Our target is caltractin, a calcium-binding protein, here from a fungus: MMTNVKSYKASKNTSSKPRRNELTAEQKQEIREAFDLFDTDGSGTIDLKELKVAMRALGFEPKKDEVKKLIAEIDKNGSGTIDFNEFLELMTAKMEEILKAFRLFDDDNTGKISFKNLKRVAKELGENLTDEEIQEMIDEADKDGDGEINEEEFLRVMKKTSLY

Our starting design is a 64-residue minibinder: PKSEKEEKLEKLKKKYPIMKEKLEQIKAKMKNSGGSSSSKDKYELLRILLTIKILQFQIDELEQ

Predicted structure:
Amino acid sequence: MMTNVKSYKASKNTSSKPRRNELTAEQKQEIREAFDLFDTDGSGTIDLKELKVAMRALGFEPKKDEVKKLIAEIDKNGSGTIDFNEFLELMTAKMEEILKAFRLFDDDNTGKISFKNLKRVAKELGENLTDEEIQEMIDEADKDGDGEINEEEFLRVMKKTSLY
Amino acid sequence: PKSEKEEKLEKLKKKYPIMKEKLEQIKAKMKNSGGSSSSKDKYELLRILLTIKILQFQIDELEQ
């Protein structure tokens, strides 16, 4: 009998790589560190006035309107503060949404965005990008030098967009 | 009043051609650099291309 143990085991295994959309332990630690920069009194909360700067510490560039919407969603009680669990949930959702978009490019499920993947996307969008232009884009994002764009490199690129 | 879905779709459809124009602008800037494009411009080209694809997907998803 096939049971849920196999999928559950894969989810429970702390040594296994996380699923494509889930944050790694390192990414969660980054969120903790960013929050702690602004929780200077150790209260477990930060002032919502610090939200924009805390997001920038994580590499995001949120627009004023985006920050205002987030504050309105978080501060329903008018406390003017955000605790770590709320901040973690917010940043996790934003990062996972970006990582979900990674699959639009990595359609052959190699775990990387390849030259072929970007050439396909350019063609789908009706864009006349030369092979040289495509290769140059990859080279600028490719920090580990393997010739492709991994999830962390993609996340770093997309954190700067105001799309979300 | 417009639904949240209709308002979001309207915003995405306005943003899509703006980003297509930005792609042409960065391509032109890089071409004028005589093939010695800055690291910043190459990175910007990538970010714009990825953004356009995501916008197209979001528009298509809402129009389903």

The site is a hydrophobic patch around the target's Phe105, Leu125, Met137 and Val157, bordered by glutamates. The binder lays its second helix across it, while its first helix meets the loop at Glu127. Residues I number above 64 are the target's, and the rest are the binder's.

All structures and binding effects here are model predictions, and experiments might show otherwise. Each step edits the parent sequence, the best design so far, which changes only when I say so.

## Step 1

We begin with L23H+K53V. Leu23 rests against Glu127, while Lys53 lies on Phe105 and Val121 and pairs with Glu124. With these edits introduced, predicted affinity falls sharply. His23 hydrogen-bonds to Glu127 and Val53 keeps hydrophobic contact, but the Glu124 salt bridge disappears, as does Lys20's bond to the Leu125 backbone. Those losses probably outweigh the gain.

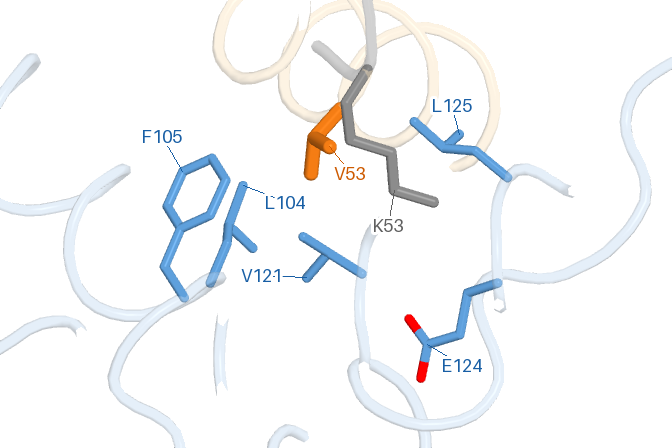
K53V beside Phe105, Val121 and Glu124, with the old side chain gray, the new one orange and target residues blue. Dashes in these pictures mark polar contacts in a single prediction; only those that persist from model to model count as bonds in the text.

## Step 2

The binder is altered by T51D+F57M. Thr51 grazes Met158, Thr161 and Leu163, and Phe57 leans on Leu104. The modelled grip loosens greatly. Asp51 hydrogen-bonds to Thr161 and Met57 still meets Leu104, but packing thins elsewhere along the helix. A charge beside hydrophobic residues may be costly, as may losing the ring.

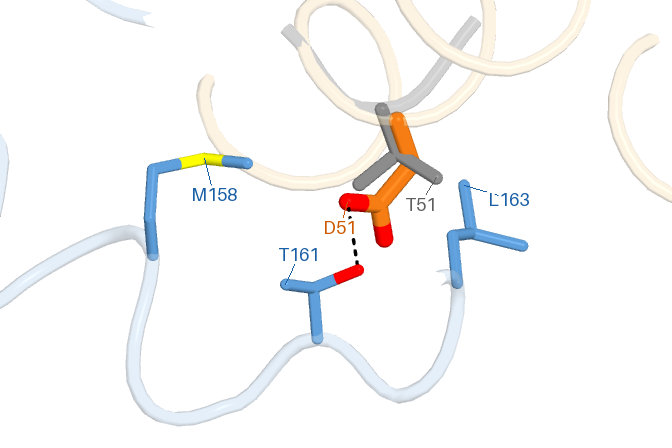
T51D with Met158, Thr161 and Leu163.

## Step 3

Next comes E24D+L46A+K53E. Glu24 sits near the like-charged Glu127, Leu46 nestles among Leu118, Met137, Ile149 and Val157, and Lys53 pairs with Glu124. Computed affinity turns out far lower, and the binder cannot be placed reliably. Plausibly, alanine leaves a cavity while Glu53 repels Glu124.

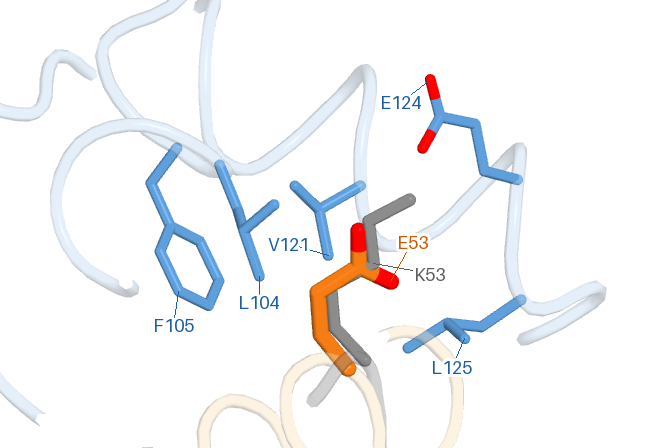
K53E with Phe105, Val121 and Glu124.

## Step 4

In L46Q+L49Y+F57R, Leu46 gives up its pocket position, Leu49 its place on Leu129 and Met137, and Phe57 its place on Leu104. These edits are predicted to hurt binding badly. No trustworthy arrangement emerges, perhaps because each puts a polar group against hydrophobic surface.

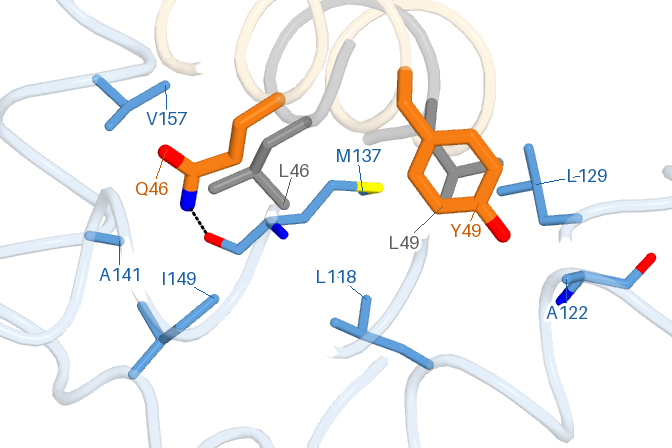
L49Y and L46Q amid Leu118, Leu129, Met137 and Val157.

## Step 5

Now take E24Q+L49Q+T51G. Glu24 faces Glu127, Leu49 covers Leu129 and Met137, and Thr51 lightly brushes the target's tail. Carrying these edits, the binder is expected to attach much less firmly. It docks differently, with Gln49 hydrogen-bonding to Glu127 and neither Gln24 nor Gly51 holding a contact. Lost hydrophobic packing and a helix-weakening glycine could both contribute.

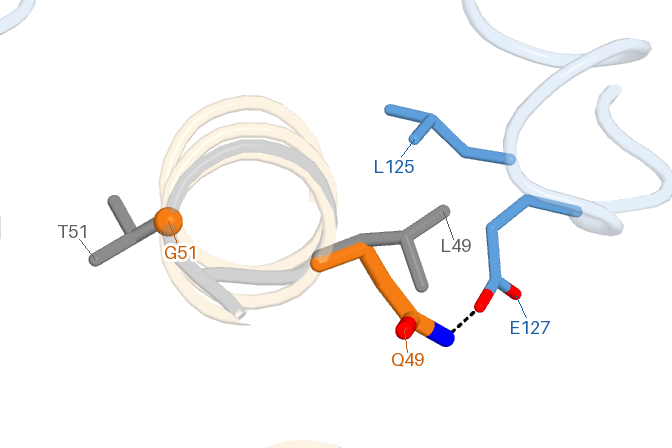
L49Q and T51G with Leu125 and Glu127, the old binder superimposed on the new pose.

## Step 6

We turn to K15Y+Y43W. Lys15 skims Ser162 and Leu163, while Tyr43 touches Glu140 and Val157 and bonds to the latter's backbone. With this pair introduced, predicted affinity falls. The binder shifts, with Tyr15 on Tyr164 and Trp43 deep among Phe105, Leu118, Met137 and Phe154. Tryptophan seems to claim the pocket at the expense of the original fit.

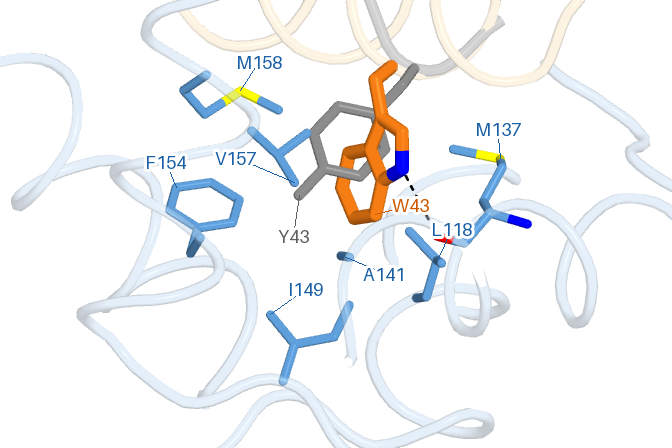
Y43W among Leu118, Met137 and Phe154, the old binder superimposed on the new pose.

## Step 7

The binder is altered by K27R+K42R+Y43F. Lys27 touches Leu129 and bonds to the Asn128 backbone, Lys42 lies along Glu136 and Glu140, and Tyr43 meets Glu140 and Val157. The modelled grip tightens, and this becomes the parent sequence. Both arginines keep the lysines' contacts and add salt bridges, Arg27 to Glu133 and Arg42 to Glu140. Phe43 rests on Val157 and Lys160. Arginine's reach probably suits the acidic rim, though we cannot divide the credit.

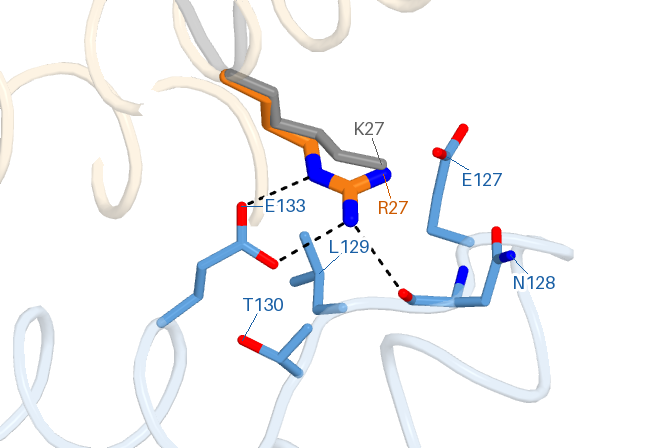
K27R with Asn128, Leu129 and Glu133.

## Step 8

Consider R42Y+L46F. Arg42 pairs with Glu140, and Leu46 fits against Met137, Ile149 and Val157. Computed affinity turns out much lower. Phe46 additionally reaches Leu118 and Ala141, but the salt bridge goes, along with hydrogen bonds from Ser39 and Thr51. The bulkier ring may push the helix out of position.

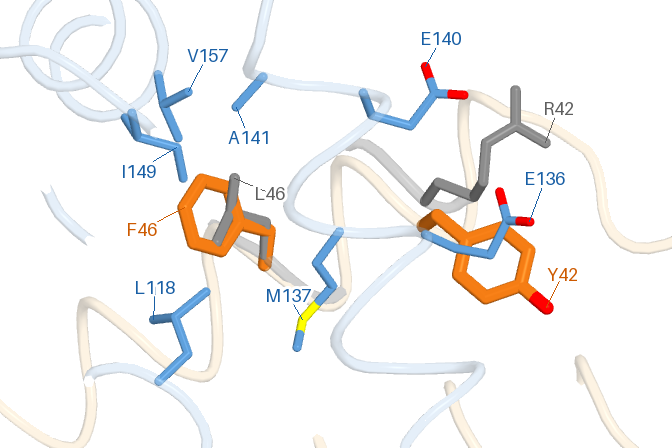
L46F and R42Y with Leu118, Met137, Glu140 and Val157.

## Step 9

In S39A+L46Q+L49H, the old serine hydrogen-bonds to Glu140, and the old leucines flank Met137. These edits are predicted to hurt binding severely. The complex has no dependable geometry, likely because burying polar side chains here sheds water without compensation.

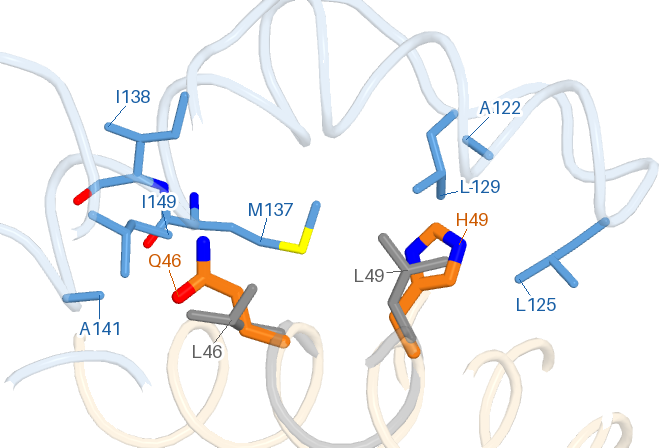
L46Q and L49H near Leu129, Met137 and Ile149, the variant superimposed on the earlier design's pose.

## Step 10

Next is L45I+L50S. Leu45 touches Met137, and Leu50 sits on Phe105, Phe154 and Met158. Carrying these edits, the binder is expected to attach less firmly. Both replacements keep those neighbours, although Leu49 slips off Met137. Small, polar serine presumably fills the space poorly.

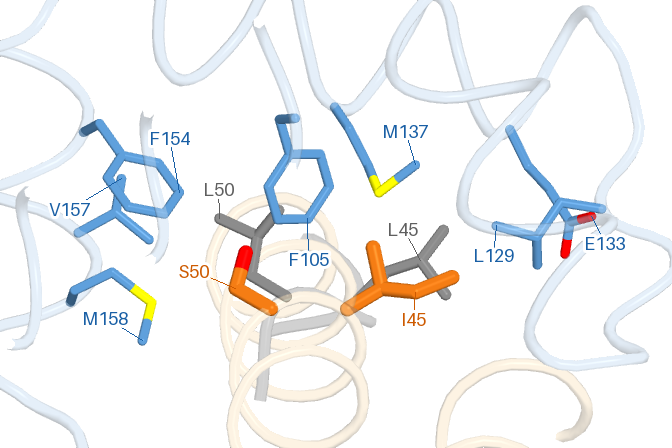
L50S and L45I with Phe105, Met137, Phe154 and Met158.

## Step 11

Now we have L49F+I54V. Leu49 contacts Leu129 and Met137, and Ile54 contacts Ala101, Phe105 and Leu163. With these edits introduced, predicted affinity rises, and the variant becomes the parent sequence. Phe49 extends its reach to Val121, Ala122 and Leu125, Val54 retains only Leu163, and Arg27 gains a salt bridge to Glu127. Fuller nonpolar packing at 49 is the likely reason, though neither edit is tested alone.

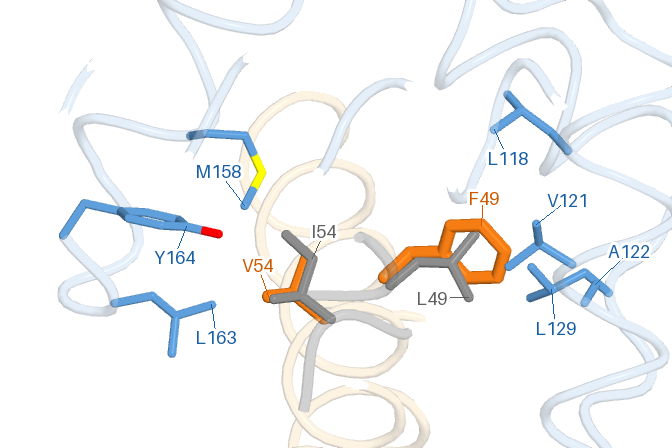
L49F and I54V with Val121, Ala122, Leu129 and Leu163.

## Step 12

The binder is altered by L23P+K31G+R42T. Leu23 touches Glu127, Lys31 has no lasting partner, and Arg42 pairs with Glu140. The modelled grip loosens. Thr42 still meets Glu140 but cannot form a salt bridge, and Arg27 loses its bridge to Glu127. Proline and glycine may also unsettle the first helix.

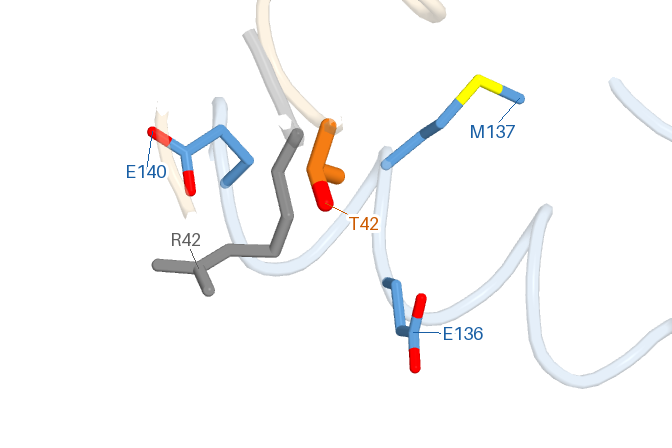
R42T with Glu136, Met137 and Glu140.

## Step 13

In S39E+L45N, the old serine bonds to Glu140 and the leucine leans on Met137. Computed affinity turns out essentially unchanged. Glu39 now faces a like charge, and Asn45 scarcely reaches Met137. Both positions may be exposed enough to tolerate this.

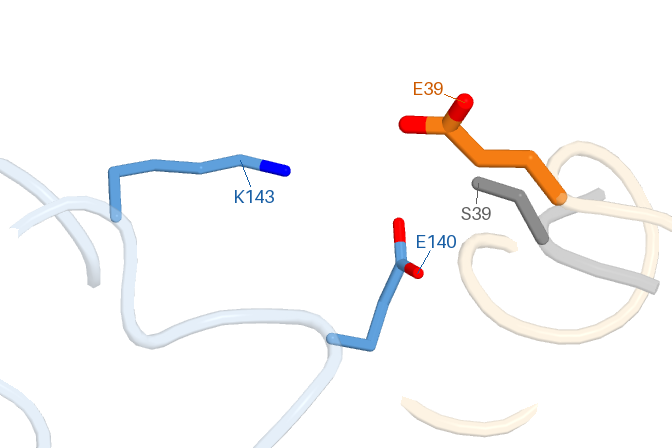
S39E with Glu140 and Lys143.

## Step 14

R27Y+R42L replaces the arginine pairing with Glu127 and Glu133 and the one pairing with Glu140. These edits are predicted to hurt binding. Tyr27 hydrogen-bonds to Glu133 and Leu42 still lies along Glu136 and Glu140, but such contacts apparently cannot replace charge pairing.

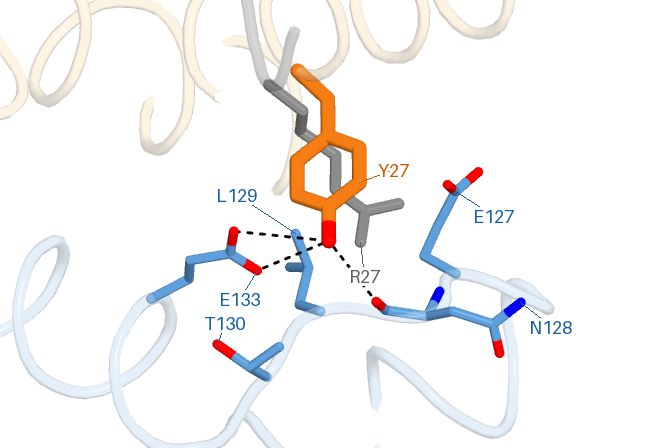
R27Y with Glu127, Leu129 and Glu133.

## Step 15

Take L23F+R47L, where Leu23 touches Glu127 and Arg47 lies against Lys160 and Thr161. Carrying these edits, the binder is expected to attach about as firmly. Phe23 adds Leu129, and Leu47 adds Val157 and Met158. Small losses elsewhere, including Ser37's hydrogen bond to Glu136, may offset that packing.

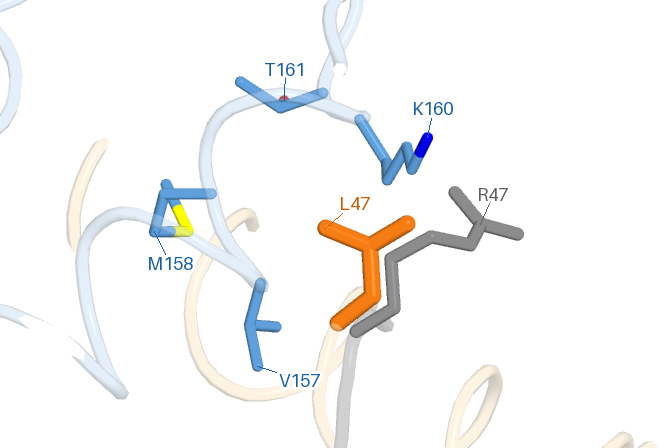
R47L with Val157, Met158, Lys160 and Thr161.

## Step 16

S39E+R47L changes the serine bonded to Glu140 and the arginine beside Lys160 and Thr161. With this pair introduced, predicted affinity holds roughly steady. Glu39 again sits near Glu140, and Leu47 picks up Val157. Both edits are now neutral in different pairings, suggesting forgiving positions.

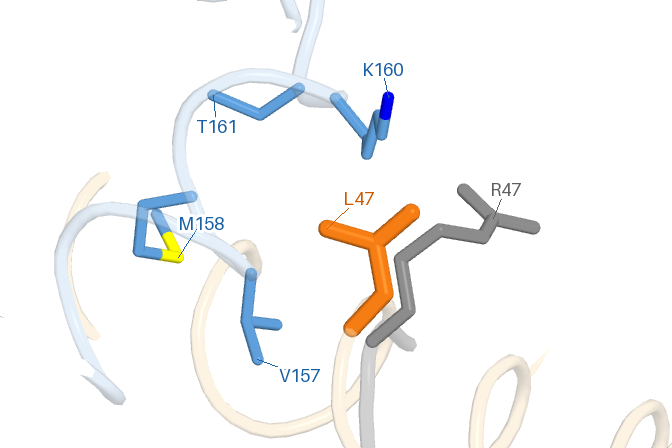
R47L beside Val157, Lys160 and Thr161.

The best design comes from step 11 and carries K27R+K42R+Y43F+L49F+I54V. It is predicted to bind better than the start, with a confidently modelled interface: PKSEKEEKLEKLKKKYPIMKEKLEQIRAKMKNSGGSSSSKDRFELLRIFLTIKVLQFQIDELEQ

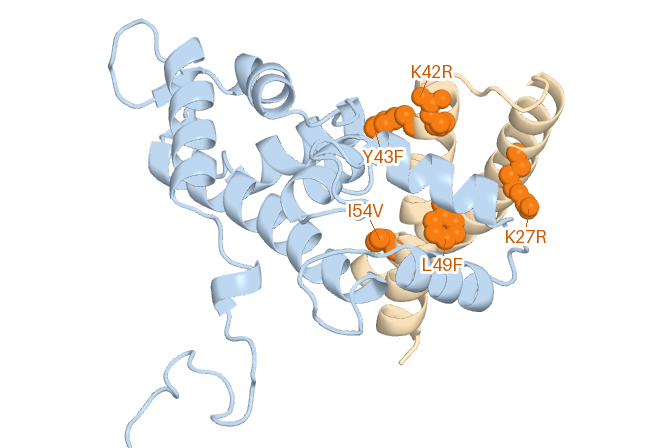
The final complex, with the target pale blue, the binder pale orange and side chains that differ from the start as orange spheres.

So what does this target want? Every step combines edits, so single positions remain inferences. The predictions favor a nonpolar core on the binder's second helix: leucine at 46 and 50, with phenylalanine at 43, 49 and 57. Around it, they favor positive charges facing the target's glutamates: Arg27 toward Glu127 and Glu133, Arg42 toward Glu140, and Lys53 toward Glu124. Positions 39, 45 and 47 appear tolerant. The things to avoid are small or polar residues in the core, extra bulk at 43 or 46, aspartate at 51, helix breakers, and trading salt bridges for more packing.